The target was the NAD(P)-dependent iron-only hydrogenase iron-sulfur protein from Proteinivoraceae, or possibly one domain of it: MKSLKELRELKEKALENLKLRNAPEGAKVRIHVGMGTCGIASGARDVFLGILEEINKKNLEGVSLIQVGCLGNCYEEPIVKVIYPDKEPEVYTKVNVEKGKEIVKNLKL

The starting binder was a 123-residue nanobody: QVQLVESGGGLAQAGGSLRLSCAASGRISVAYLMAWFRQPPGKEREFVAAGLADFRITYYADSVKGRFTISRDNAKNTVYLQMNSLKPEDTAVYYCAALSLRYSGSSGEKDYWGQGTQVTVSS

Modelled complex:
């Protein structure tokens, strides 16, 4: 049985070889997708997956993608929030998959 | 807390097929990379295959491309590895893993590893 440290090293090696990003601590841009009950009912899972797919397809650097709980505005879900360092967050409402991918394509990195 | 349990290992002849299953005991976030690793006798554990984005994106080690297929059944909360055209070199303990890709460094996200299932391919 390998230790927890050995397993983490194995994971990191595999992710590096696959050119996948692991939780980047210094990510300049953060994308939050509301995944509360209302968001899930409004298709937030598909939006999240579309965004994730686009980030990996383009091998984007400096971006983190995080699923968060309910953002409190069920009427406006799915909600996607893009957080930049040094400027106000951008909030997108009633986001579908195509809009989610567009948000990724237009990120100011 | 999630546990992963592998099954479906055993003895196969070269050229044969096996299907491994990895059953998860709880909900796994869609952001996880679901992967298979293997450890051949006397060697380090190595990557075999993985699925991401509800398996819309899949990855394979060069040594298994075209012979192995990773898949999932969401209703059964199970990941599969279909292994065709088996070779003696495929002999190993196969491990299922759920590897978190959460980029926040969240302390609550864990990686999960199964106990392994033995696959032996005779010539």
């Amino acid at each position: 049985m390998k230790s927890l440290k050995e397993l983490r090293e194995l994971k990191e090696k595999a992710l590096e070889n696959l050119k996948l990003r692991n939780a980047p601590e210094g990510a300049k841009v953060r994308i939050h997708v509301g995944m509360g009950t209302c968001g899930i009912a409004s298709g937030a899972r598909d939006v999240f997956l579309g965004i994730l797919e686009e980030i990996n397809k383009k091998n984007l650097e400096g971006v983190s993608l995080i699923q968060v709980g309910c953002l409190g505005n069920c009427y406006e879900e799915p909600i996607v929030k893009v957080i930049y360092p040094d400027k106000e967050p951008e909030v997108y409402t009633k986001v579908n998959v195509e809009k989610g991918k567009e948000i990724v394509k237009n990120l100011k990195l | 807390q999630v546990q992963l349990v592998e099954s479906g290992g055993g003895l196969a002849q070269a050229g044969g097929s096996l299907r491994l299953s990895c059953a998860a005991s709880g909900r796994i976030s869609v952001a996880y990379l679901m992967a298979w690793f293997r450890q051949p006798p006397g060697k380090e554990r190595e990557f075999v295959a993985a699925g991401l984005a509800d398996f819309r994106i899949t990855y394979y080690a060069d040594s298994v491309k075209g012979r192995f297929t990773i898949s999932r059944d969401n209703a059964k909360n199970t990941v599969y590895l279909q292994m065709n055209s088996l070779k003696p070199e495929d002999t190993a303990v196969y491990y299922c893993a759920a590897l978190s890709l959460r980029y926040s460094g969240s302390s609550g996200e864990k990686d999960y590893w199964g106990q392994g299932t033995q696959v032996t391919v005779s010539s």

The site was largely helical. The nanobody's framework lay against target L7, L10, A14 and L18, CDR3 against K11, L15 and R21, and CDR1 and CDR2 around R45, F48, L49 and L52, beside the strand carrying Q67. Numbering is sequential along each chain and follows no antibody scheme. All structures and binding outcomes were computed by structure prediction, not measured. Each trial mutated the best design so far, called the incumbent.

## Trial 1: I57->H

Binder I57, in CDR2, packed against target E53. With I57->H, predicted affinity was similar to the incumbent's, and the mutation was not kept. Histidine lay against target L49 in a shifted pose. Binder S29 lost its hydrogen bond to Q67 while R102 gained one to the M35 backbone, so gains and losses may have cancelled.

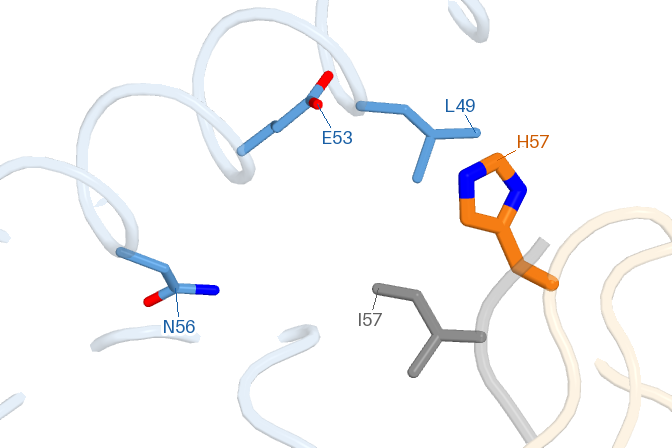
I57->H near target L49, E53 and N56, with the old side chain gray, the new one orange and target residues blue. Throughout, dashed lines are the polar contacts of just the one model drawn; a bond that most other predictions lack is treated as absent in the text.

## Trial 2: Y103->E

Binder Y103, in CDR3, rested on target R21, A23 and S64. Y103->E was predicted to make the binder more potent and was carried forward. The pose shifted, and the backbone of E103 hydrogen-bonded to that of target Q67, although CDR1 lost some contacts. Replacing the bulky ring may have helped CDR3 settle against the strand.

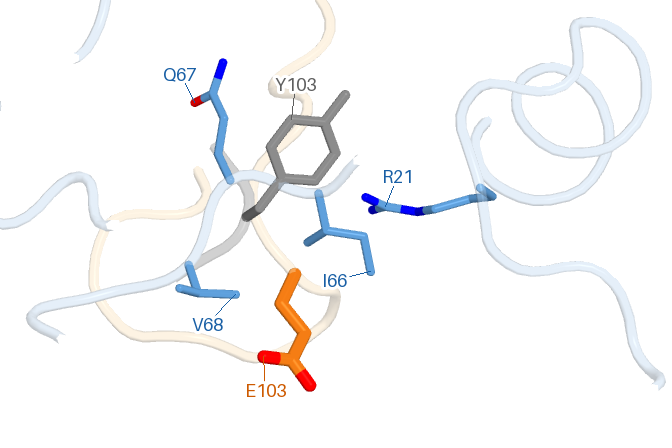
Y103->E near target R21, Q67 and V68, with the old binder laid onto the new pose.

## Trial 3: R102->M

Binder R102, in CDR3, hydrogen-bonded through its backbone to target R21 and through its side chain to the M35 backbone. The R102->M variant was expected to bind about equally and was set aside. Methionine kept the R21 bond and packed against M35, Q67 and V68, apparently trading a polar contact for nonpolar packing of similar worth.

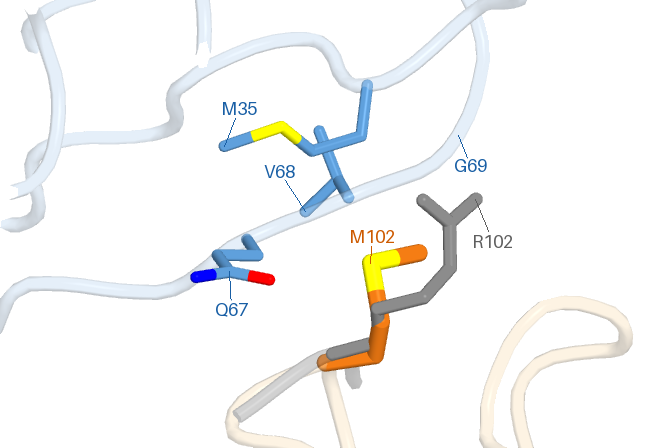
R102->M beside target M35, Q67 and V68.

## Trial 4: Y59->M

Binder Y59, in CDR2, covered target L18 and L20. With Y59->M, predicted affinity was lower than the incumbent's. Methionine reached only L18, suggesting that a broad ring spanned these leucines better than a narrow, flexible chain.

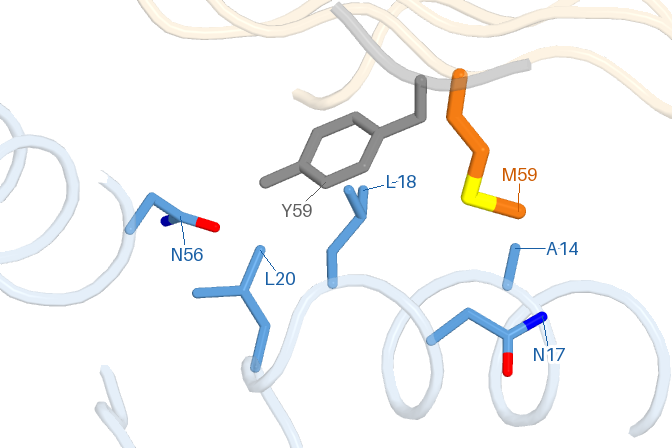
Y59->M beside target L18 and L20.

## Trial 5: S100->N/R102->S/E109->F

In CDR3, the S100 backbone bonded to target K11, R102 bonded to R21 and M35, and E109 formed salt bridges with R8 and K11 while lying near the like-charged E12. S100->N/R102->S/E109->F was predicted to reduce potency. The backbone bonds to K11 and R21 survived a shift in pose, and S102 bonded to the Q67 backbone, but F109 lay against M35, Q67 and V68. Losing the salt bridges may have hurt, though no mutation was isolated.

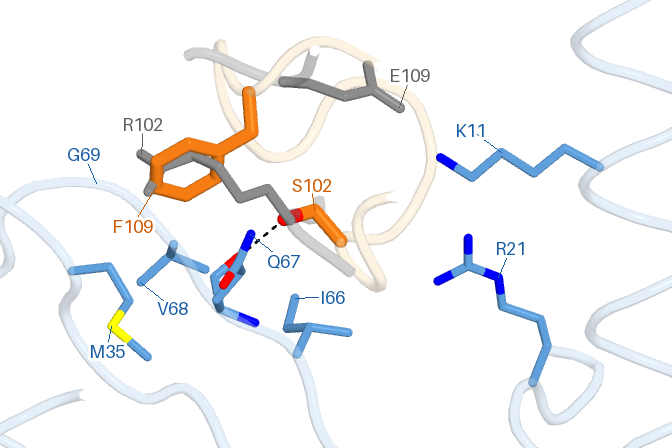
R102->S and E109->F among target K11, R21, M35, Q67 and V68.

## Trial 6: L99->H

Binder L99, in CDR3, packed against target K11. The L99->H variant was expected to bind far worse, and it could not be placed confidently on the target. Leucine probably suited the hydrocarbon stem of the lysine better than a rigid, polar ring did.

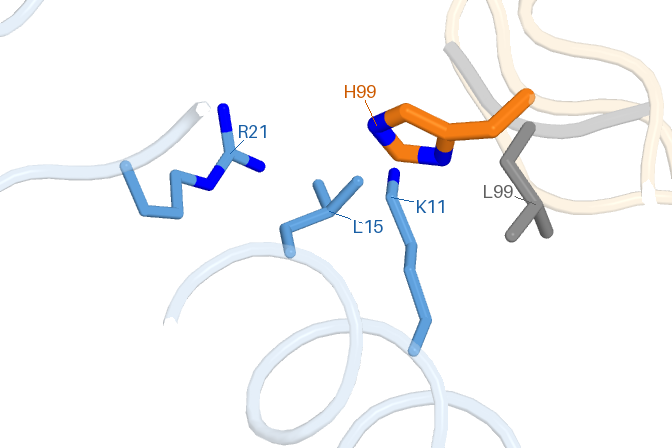
L99->H near target K11 and L15, with the variant laid onto the earlier pose.

## Trial 7: A31->L/R102->N/E109->I

The backbone of binder A31, in CDR1, bonded to target Q67, while R102 held R21 and M35, and E109 paired with R8 and K11. With A31->L/R102->N/E109->I, predicted affinity was far lower. No reliable complex emerged, so crowding at position 31 could not be separated from the loss of polar contacts in CDR3.

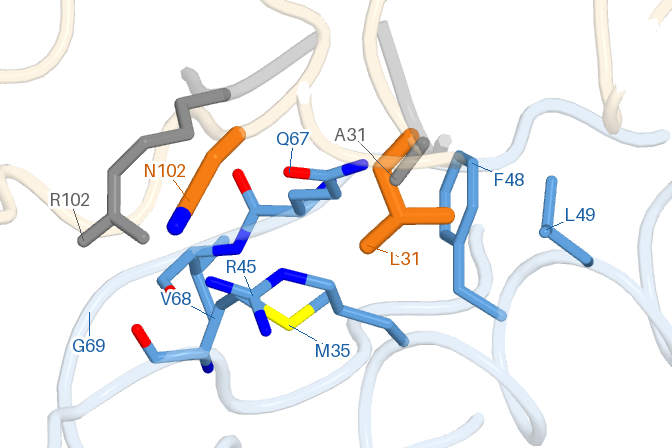
R102->N and A31->L near target M35, F48 and Q67, with the variant laid onto the earlier pose.

## Trial 8: A31->H/R56->K/L101->Y

Binder A31 bonded to target Q67, R56 in CDR2 formed a salt bridge with E53, and L101 in CDR3 packed against L15 and F48. A31->H/R56->K/L101->Y was predicted to make the binder less potent. In a shifted pose, Y101 added contacts with L20, R21 and Q67, but H31 only grazed the target and K56 made no lasting contact. The losses seemed to outweigh the ring's wider reach, although the individual effects remained unknown.

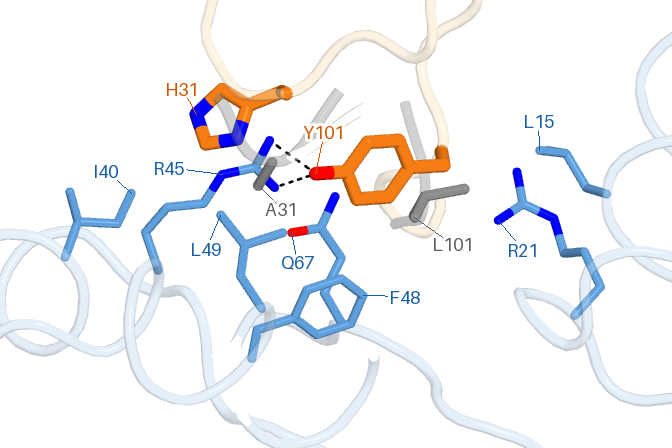
L101->Y and A31->H among target L15, R21, F48 and Q67.

## Trial 9: L52->Y/L99->Q/D111->H

Binder L52, in CDR2, touched the target's own L52. In CDR3, L99 and D111 both packed against target K11, with D111 also forming a salt bridge to it. The L52->Y/L99->Q/D111->H variant was expected to bind far worse, and its position was uncertain. Disturbing both the packing and the charge pairing at K11 was a plausible cause, but the bulkier tyrosine could also have contributed.

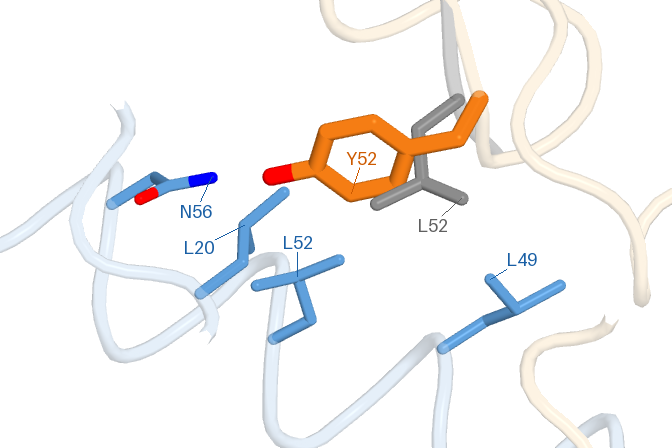
L52->Y near target L49 and L52, with the variant laid onto the earlier pose.

## Trial 10: L52->I/D54->N/R102->Y

Binder L52 touched target L52, D54 in CDR2 had no stable contact by this stage, and R102 bonded to R21 and M35. With L52->I/D54->N/R102->Y, predicted affinity was higher, and the variant became the incumbent. I52 reached target L49 as well as L52, while N54 stayed unengaged. Y102 kept arginine's hydrogen bonds and also packed against M35 and Q67. Fuller packing may have explained the gain, but this trial could not apportion it.

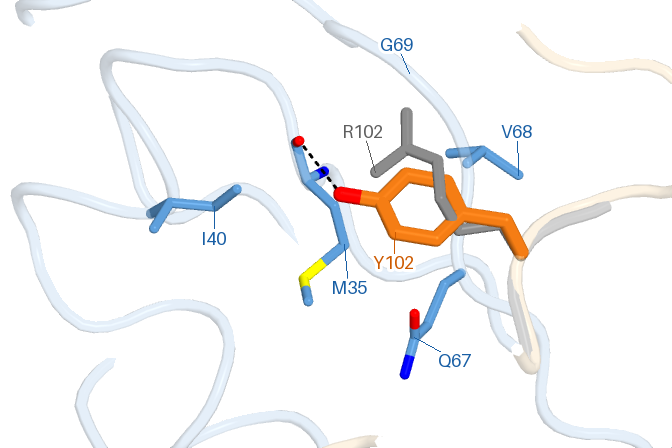
R102->Y beside target M35, Q67 and V68.

## Trial 11: D111->R

Binder D111 lay against target K11 in a salt bridge. D111->R was predicted to reduce potency sharply, and no dependable binding mode was found. The reversal probably replaced attraction with repulsion on a helix bearing both R8 and K11.

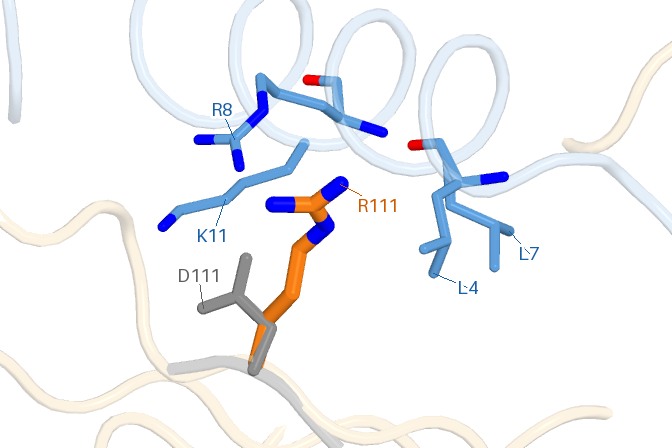
D111->R near target R8 and K11, with the variant laid onto the earlier pose.

## Trial 12: S106->G

Binder S106, in CDR3, had no consistent contact with the target. The S106->G variant was expected to bind better and became the incumbent. Glycine made no steady contact either, and binder E109 lost its salt bridge to K11, so the contacts did not explain the gain. Glycine's backbone freedom may have eased the loop's conformation.

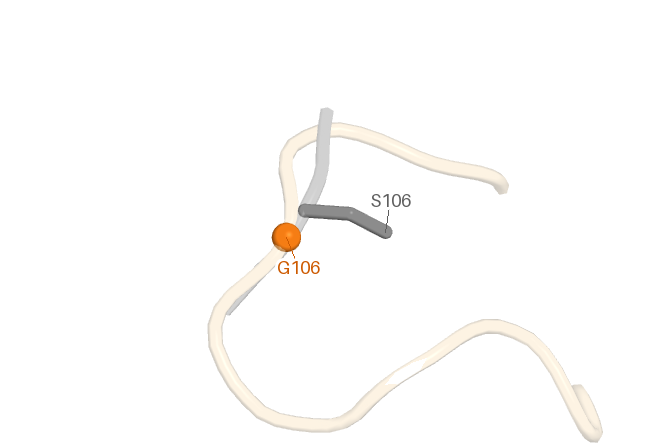
S106->G, with no target residue close enough to be drawn.

## Trial 13: I52->S/Y102->F/D111->T

Binder I52 packed against target L49 and L52, and D111 paired with K11. Y102 covered M35, Q67 and V68, bonding to R21 and now to the G69 backbone. With I52->S/Y102->F/D111->T, predicted affinity was far lower, and the complex could not be modelled with confidence. A nonpolar side chain, a hydroxyl and a negative charge had gone together, and any of these losses could have mattered.

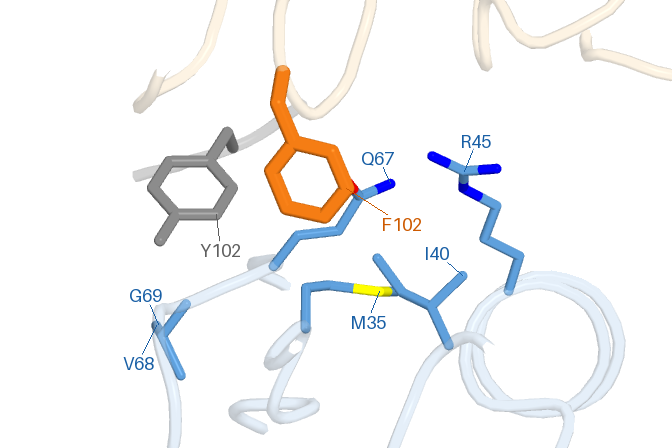
Y102->F near target M35, V68 and G69, with the variant laid onto the earlier pose.

## Trial 14: A31->G

Binder A31 packed against target R45 and bonded through its backbone to Q67. A31->G was predicted to make the binder far less potent. Glycine only brushed R45, L49 and Q67, and binder L101 lost its backbone bond to Q67. The alanine methyl probably filled a small space and steadied both loops at the strand.

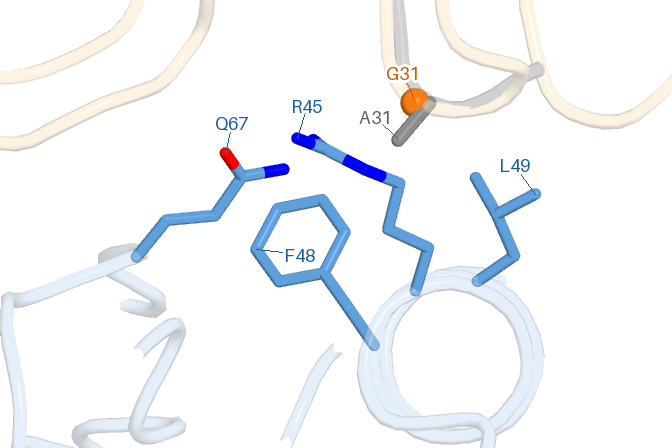
A31->G among target R45, L49 and Q67.

## Trial 15: Y102->I

Binder Y102 lay across target M35, Q67 and V68, with hydrogen bonds to R21 and G69. The Y102->I variant was expected to bind far worse and had no trustworthy placement. Since methionine had matched arginine here, loss of polarity alone was an unlikely cause. Isoleucine's short, beta-branched shape probably fitted poorly where longer side chains had been accepted.

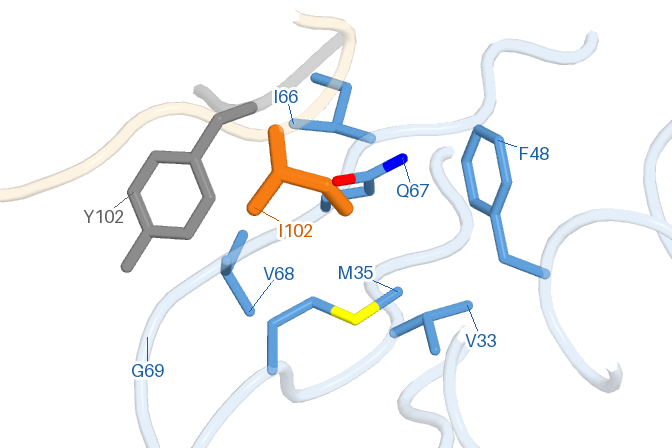
Y102->I near target M35, Q67 and V68, with the variant laid onto the earlier pose.

## Trial 16: S100->T

Binder S100 hydrogen-bonded to target K11 through its backbone. With S100->T, predicted affinity was lower. Threonine kept that bond, leaving the decline unexplained by contacts, though its extra methyl may have crowded the loop.

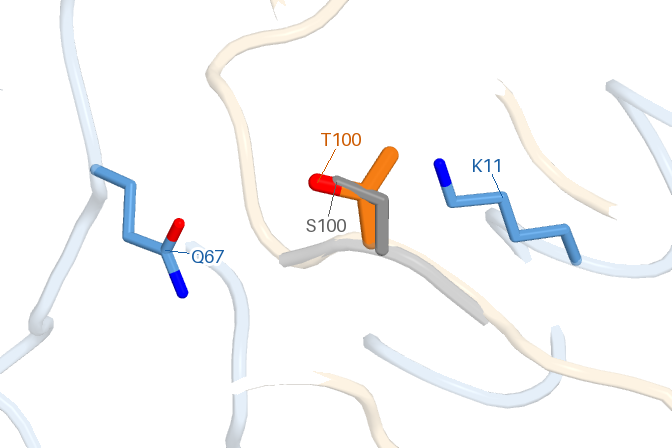
S100->T near target K11 and Q67.

## Trial 17: I52->L

Binder I52 packed against target L49 and L52. I52->L, which restored the starting residue, was predicted to reduce potency greatly. Leucine kept these contacts and added target L20, but binder L101 and E103 lost their backbone bonds to Q67. Isoleucine's shape therefore seemed to help seat CDR3, which suggested that it had contributed to the gain in trial 10.

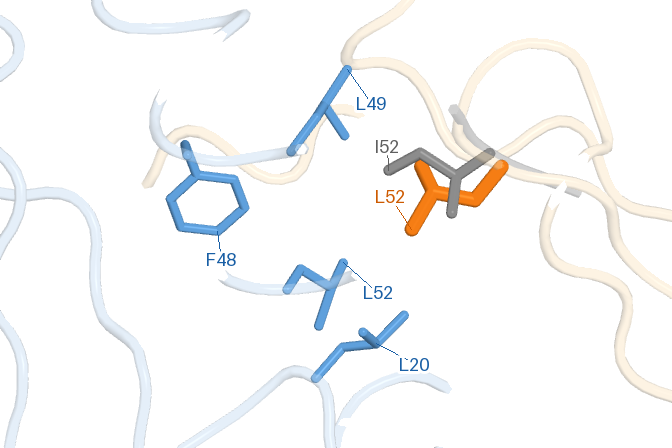
I52->L among target L20, L49 and L52.

## Trial 18: Y59->R

Binder Y59 spanned target L18 and L20. The Y59->R variant was expected to bind far worse. Arginine packed against N17 and L18 and hydrogen-bonded to N56 and the N17 backbone, but it left L20. Binder L33 also left L20, F47 left L18, and E44 lost its salt bridge to K2. As with methionine, poorer coverage of the leucines was a likely cause, and the new polar contacts apparently did not compensate.

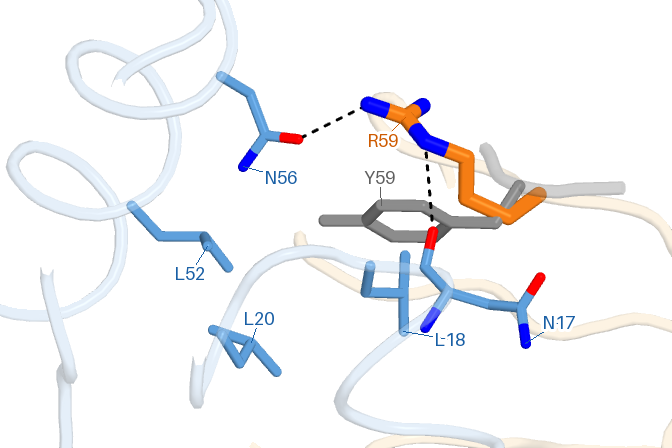
Y59->R among target N17, L18, L20 and N56.

## Trial 19: E103->Y

Binder E103 paired its backbone with target Q67 and packed against V68. With the reversion E103->Y, predicted affinity was far lower. Tyrosine made the same contacts, and only the distant salt bridge from binder E44 to target K2 was lost. The result agreed with trial 2 in favoring glutamate, but the local contacts did not show why.

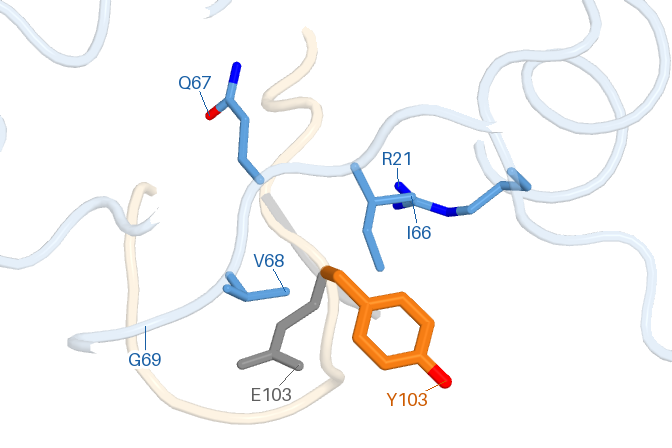
E103->Y near target R21, Q67 and V68.

## What the target favored

The best design carried L52->I/D54->N/R102->Y/Y103->E/S106->G. It was predicted to bind far better than the starting nanobody, through a confidently modelled interface: QVQLVESGGGLAQAGGSLRLSCAASGRISVAYLMAWFRQPPGKEREFVAAGIANFRITYYADSVKGRFTISRDNAKNTVYLQMNSLKPEDTAVYYCAALSLYESGGSGEKDYWGQGTQVTVSS

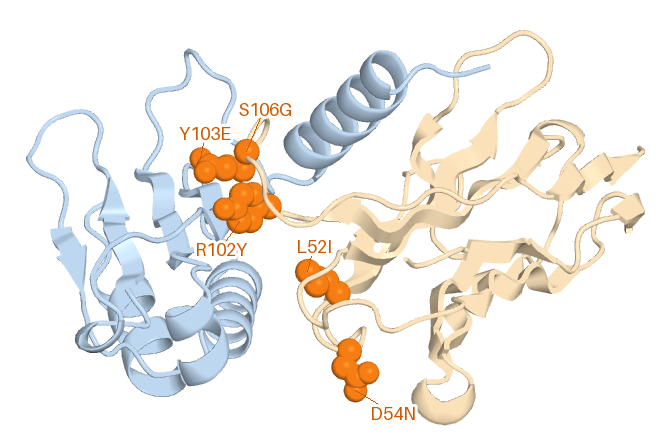
The whole final complex, with the target pale blue, the binder pale orange and side chains that differ from the start as orange spheres.

The predictions favored a binder that met the target's strand at Q67 through the backbones of A31, L101 and E103. That arrangement appeared to depend on side-chain shape, with alanine preferred to glycine at binder position 31 and isoleucine to leucine at 52. Position 102 suited a long or aromatic side chain over target M35 and V68, and tyrosine offered both packing and hydrogen bonding. Glutamate at 103, serine at 100 and glycine at 106 were favored for reasons the contacts left unclear.

On the helical surface, target K11 was best served by nonpolar leucine at binder position 99 and negatively charged aspartate at 111, while target L18 and L20 favored tyrosine at 59. Binder F37, F47 and W113 supplied aromatic packing against the same helix, but were never varied.

The predictions argued against a positive charge at 111, histidine at 99, beta-branching at 100 or 102, and replacing the ring at 59 with a flexible chain. Added contacts were not favored when they came at the cost of the backbone bonds to Q67 or the coverage of the target's leucines.